# Fitting an antibody to a methionine-rich helical surface

Methionine and tryptophan offer broad nonpolar surfaces but few directional bonds, so a binder must recognize them largely by shape. This site on the target, a carrier domain-containing protein, displays both on helices bordered by acidic residues. An antibody Fv has to cover the oily patch while leaving the neighboring charges paired or in water.

All structures and binding outcomes here are computed predictions, presumably reasonable but never measured.

Target sequence: MSLSKDKMRADIAEALEIAPEEITDEANLFDLGLDSMRLMSLVMTWQDEGEEGDLSEIWEHQTFGAWWGVVAAQRAGA

Starting antibody: VH: QITLKESGPTLVKPTQTLTLTCTFSGFSLSTSSIGISWIRQPPGKALEWLALIWYKGQQLNNPSLKSRLTVTKDTSKNQVVLTMTNMDPVDTATYYCARLGPNLEFDYWGQGTLVTVSS VL: DIQMTQSPSSLSTSVGDRVTITCRASQGISNHLAWYQQKPGKAPKLLIYEASTLQSGVASRFSGSGSGTDFTFTISSLQPEDVATYFCQQHFIFPFTFGQGTKLEIK

Numbering runs sequentially along each chain, not by an antibody scheme. Antibody residues are marked heavy or light, and all others belong to the target. Each variant is compared with the current lead, initially the starting antibody.

## The CDR3 loops near S36 and M37

Does light F96V undermine what the current lead does well?

Result: Yes, predicted binding is weaker. Light F96, in CDR-L3, only grazes S36, yet with valine there is no reliably modelled pose. The ring may support the surrounding loops, since its target contact hardly explains the loss.

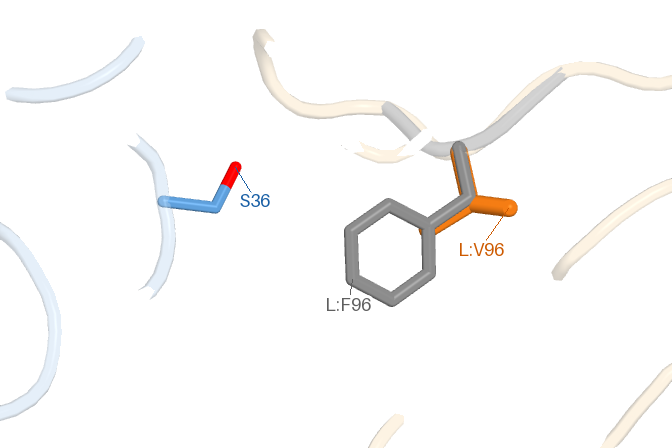
Light F96V is overlaid on the earlier pose beside S36, with the old side chain gray, the new one orange and the target blue. These views use one predicted model apiece and draw its polar contacts as dashes; the text goes by what most predictions agree on, which may be fewer bonds.

Gain, loss or no change from heavy P102V?

Result: Essentially no predicted change, so proline stays. Either residue at this CDR-H3 position just brushes M37, suggesting that proline's rigid ring is dispensable here.

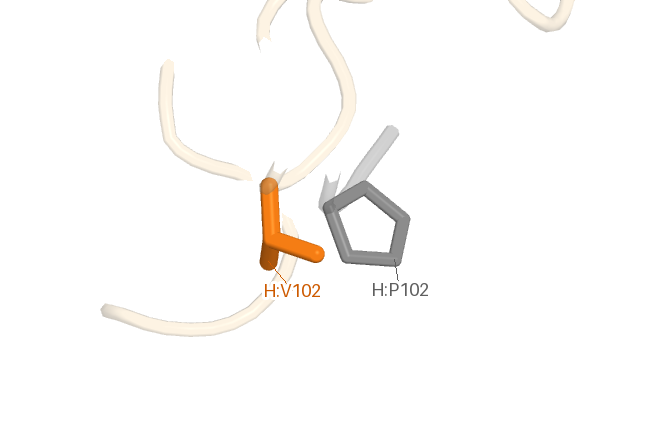
Heavy P102V is shown, with no target residue near enough to draw.

## Where CDR-H2 and CDR-L3 meet the helices

Suppose we swap in heavy Q59N. Is that an upgrade?

Result: No, the prediction is a wash, and glutamine stays. Both amides at this CDR-H2 position barely reach S56, so their length appears to matter little.

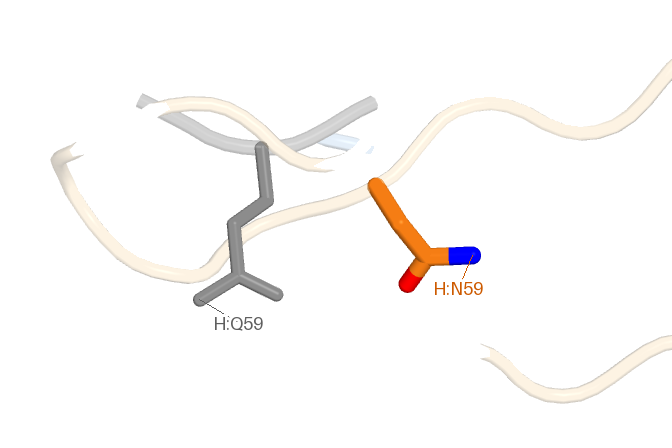
Heavy Q59N appears without target residues, as none lies close enough.

Does light I93Q weaken the current lead's hold?

Result: No, it is predicted to keep pace. Glutamine in CDR-L3 preserves isoleucine's packing against F30 and adds a hydrogen bond to S36 involving the backbone. The cost of taking an amide out of water may offset that bond. The mutation is not kept.

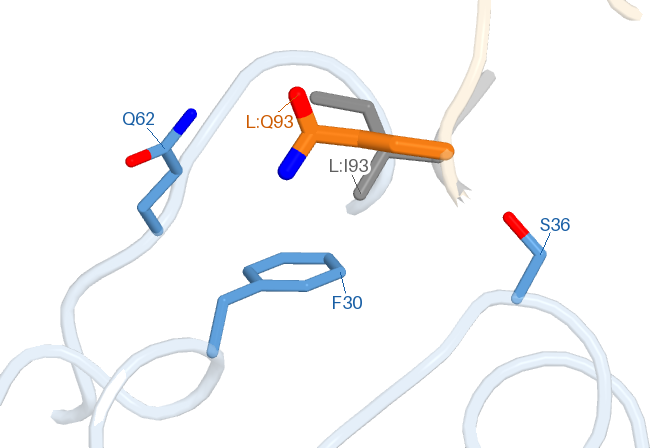
Light I93Q is shown with F30, S36 and Q62.

Gain, loss or no change from heavy Q58V?

Result: A large predicted gain, and this becomes the current lead. Glutamine in CDR-H2 rests against M44, whereas valine meets both V43 and M44. A compact nonpolar branch probably suits this oily helix better than an amide does. Heavy W54 also gains M37, and heavy L60 gains L39 and S56, although contacts lost include light I93 with F30 and the light H32 hydrogen bond to D35.

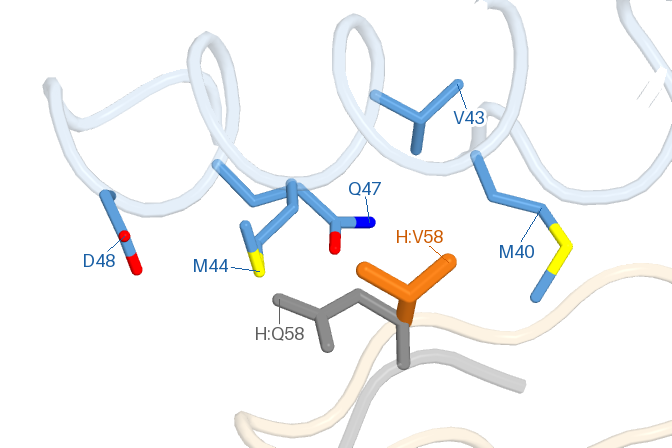
Heavy Q58V is shown among M40, V43, M44, Q47 and D48.

## Around W59 and M40

Would swapping in light P95I be an upgrade?

Result: No, a large predicted downgrade. The CDR-L3 proline lies against W59, while isoleucine finds no stable target contact. Proline restricts the backbone, so it may shape the loop as well as provide a surface for tryptophan.

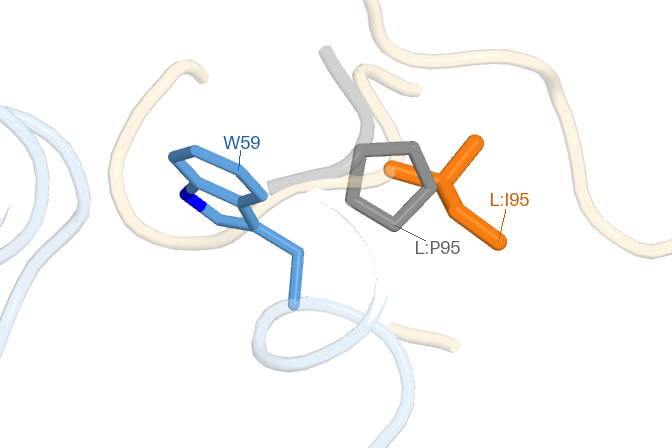
Light P95I is shown beside W59.

Does heavy L52F undermine the existing fit?

Result: Yes, modelled binding suffers. Both residues contact M40 from CDR-H2, but with phenylalanine, heavy W54 loses M37, heavy K56 loses M44 and heavy V58 loses V43. Some light-chain contacts return, suggesting that the larger ring shifts how the antibody sits.

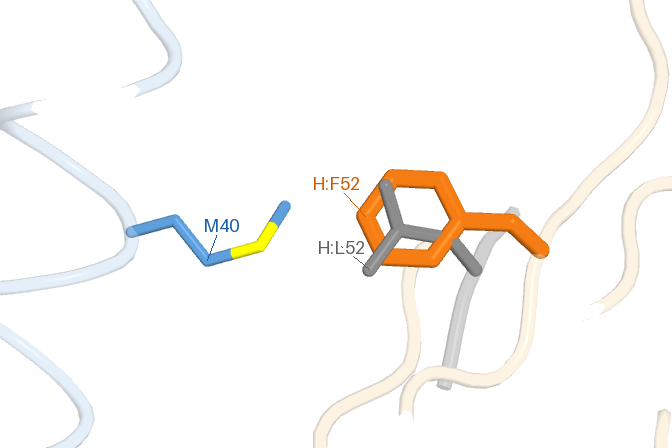
Heavy L52F is shown beside M40.

Gain, loss or no change from light P95N?

Result: A predicted loss. Asparagine gives up proline's packing against W59, and heavy W49 loses its W59 contact too. A small polar residue apparently cannot stand in for the ring either.

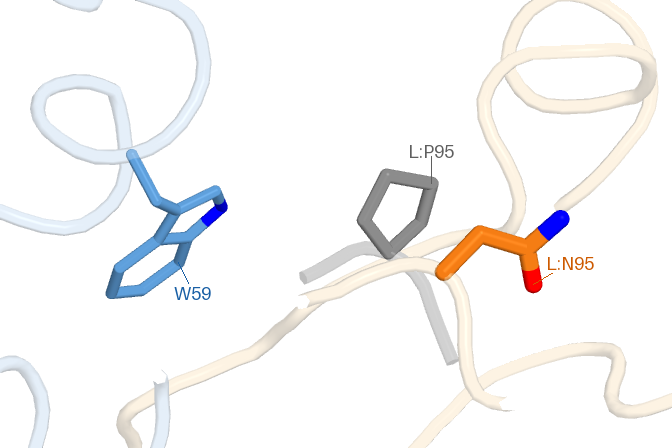
Light P95N is shown with W59.

Suppose we introduce heavy W54F. Does binding improve?

Result: No, it is a computed downgrade. Tryptophan in CDR-H2 spans M37 and M40, while phenylalanine retains only M40. Heavy L52 also loses M40. Despite new contacts elsewhere, the smaller ring seems to cover the methionines less well.

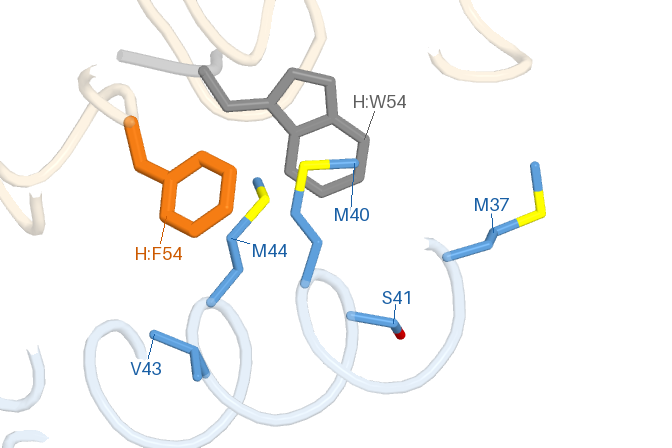
Heavy W54F is shown with M37, M40, S41, V43 and M44.

## CDR-L3 between F30 and W59

Does light I93M undermine the current lead's strengths?

Result: No, it is predicted to build on them and is carried forward with heavy Q58V. In this background, isoleucine only skims F30 and S36. Methionine settles against F30 and forms a backbone-mediated hydrogen bond to S36, while heavy K66 regains a salt bridge with E60. Glutamine makes the same local contacts without a gain, so methionine's nonpolar character may matter, though the two are tested in different leads.

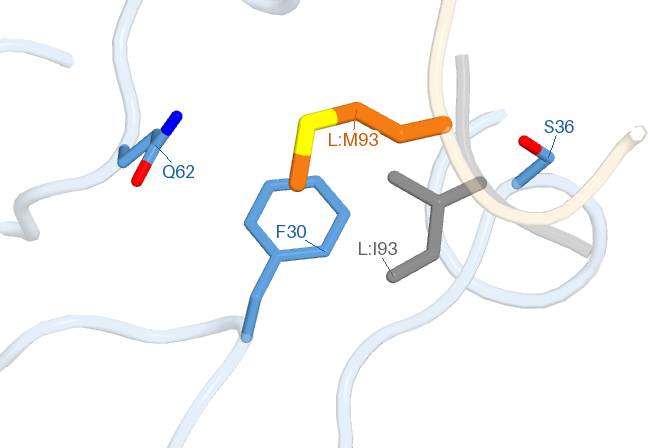
Light I93M is shown with F30, S36 and Q62.

Gain, loss or no change from light P95L?

Result: A large predicted loss. Leucine drops proline's contact with W59 and makes no lasting one of its own. As with isoleucine, hydrophobicity seems unable to replace proline's geometry.

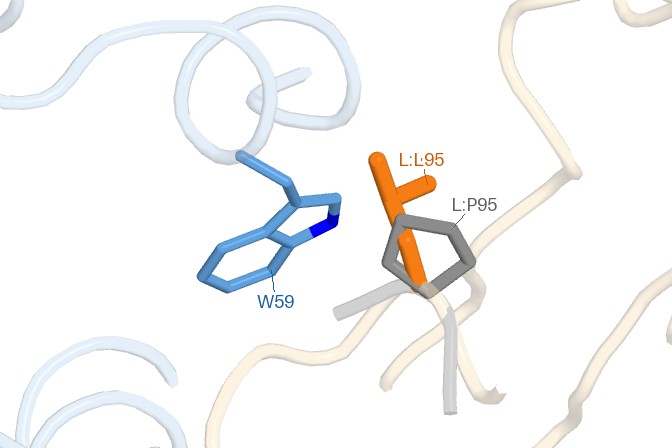
Light P95L is shown next to W59.

## Along CDR-H2

Would heavy N61Y be an upgrade?

Result: No, a downgrade is predicted. Asparagine lightly touches W59, whereas tyrosine has no consistent target partner. Nearby, heavy L60 loses M40 and heavy P63 loses E60, so the bulky ring may disturb its neighbors.

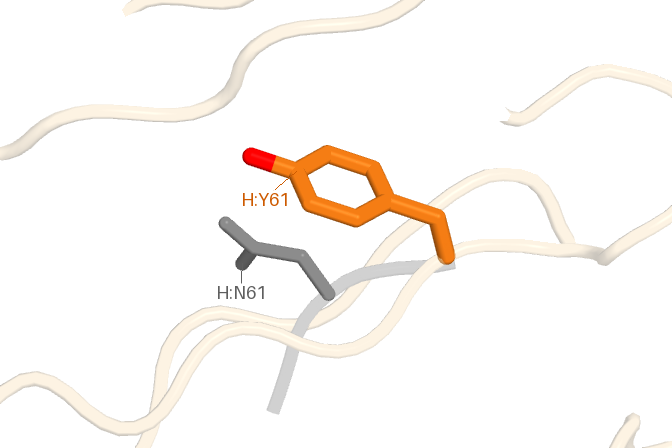
Heavy N61Y is shown, with the target too distant to draw.

Does heavy L60V undercut the current lead?

Result: No, it improves predicted binding and is kept. Valine contacts M40 and W59 just as leucine does, while heavy V58 gains M40 and heavy Q59 gains a backbone hydrogen bond to W59. The shorter side chain plausibly lets this stretch sit closer.

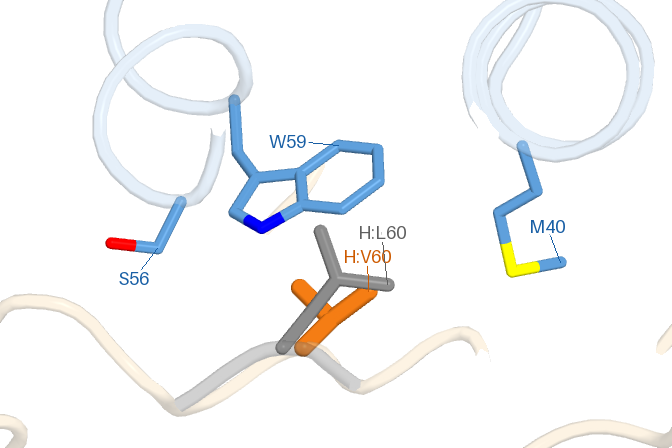
Heavy L60V is shown with M40, S56 and W59.

Gain, loss or no change from heavy Y55F?

Result: No appreciable change is predicted, so tyrosine stays. Both rings lie against M44, which suggests that the hydroxyl adds little.

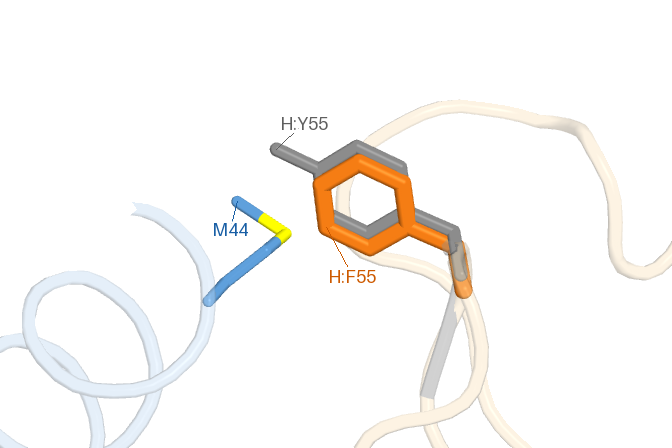
Heavy Y55F is shown beside M44.

Suppose we swap in heavy W54N. Is that a step up?

Result: No, a predicted step down. Tryptophan now covers M40, S41 and M44, but asparagine reaches only M40. Heavy L52, heavy V58 and heavy V60 all lose M40, hinting that the large ring organizes the surrounding packing.

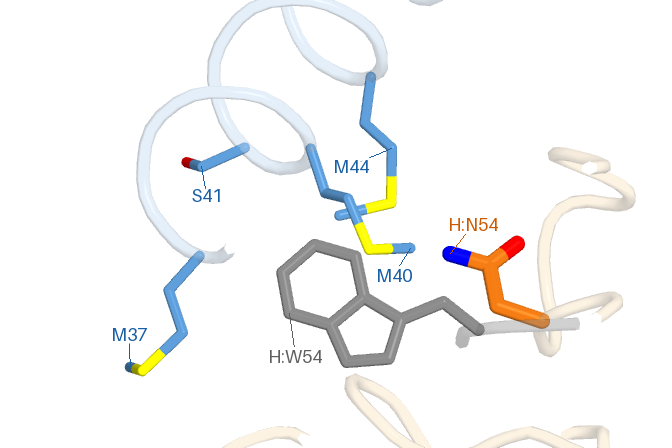
Heavy W54N is shown with M37, M40, S41 and M44.

Does heavy W54L undermine the current lead?

Result: Yes, expected binding falls. Leucine keeps M40 and M44 but loses S41, and heavy V58 and heavy V60 both lose M40. Even a nonpolar replacement appears to lack the breadth of tryptophan.

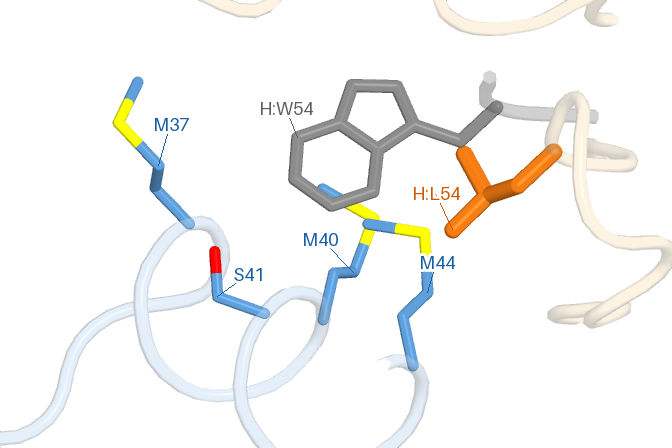
Heavy W54L is shown among M37, M40, S41 and M44.

## The whole interface

The best design combines heavy Q58V, light I93M and heavy L60V, and is predicted to bind far better than the start.

Final antibody: VH: QITLKESGPTLVKPTQTLTLTCTFSGFSLSTSSIGISWIRQPPGKALEWLALIWYKGVQVNNPSLKSRLTVTKDTSKNQVVLTMTNMDPVDTATYYCARLGPNLEFDYWGQGTLVTVSS VL: DIQMTQSPSSLSTSVGDRVTITCRASQGISNHLAWYQQKPGKAPKLLIYEASTLQSGVASRFSGSGSGTDFTFTISSLQPEDVATYFCQQHFMFPFTFGQGTKLEIK

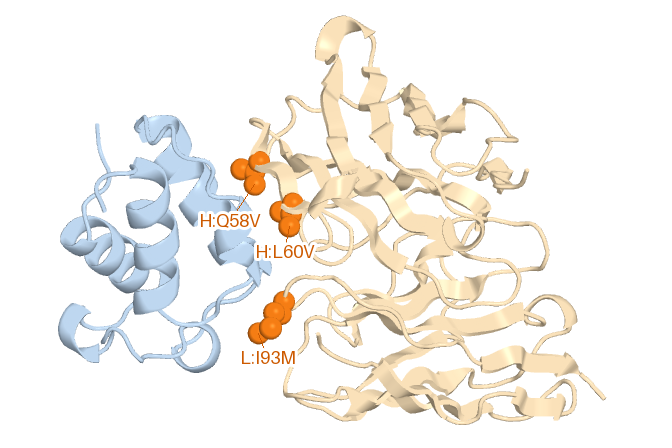
The final complex shows the target in pale blue, the antibody in pale orange and the mutated side chains as orange spheres.

The predictions favor closely fitted nonpolar packing over M40, M44 and W59. That means broad tryptophan at heavy 54, compact valines at heavy 58 and heavy 60, leucine at heavy 52, and either tyrosine or phenylalanine at heavy 55. Light M93 adds flexible reach to F30 and Q62.

Other modelled contacts are untested by mutation. Heavy L104 and light F94 extend the packing, heavy K56 and heavy K66 pair with D48 and E60 respectively, and the light chain hydrogen-bonds to D35 and S36.

The predictions also favor keeping light P95, light F96 and heavy N61, perhaps for loop shape, although none is a main contact in the final complex. They argue against shrinking heavy W54, placing bulky rings at heavy 52 or heavy 61 and, above all, replacing light P95.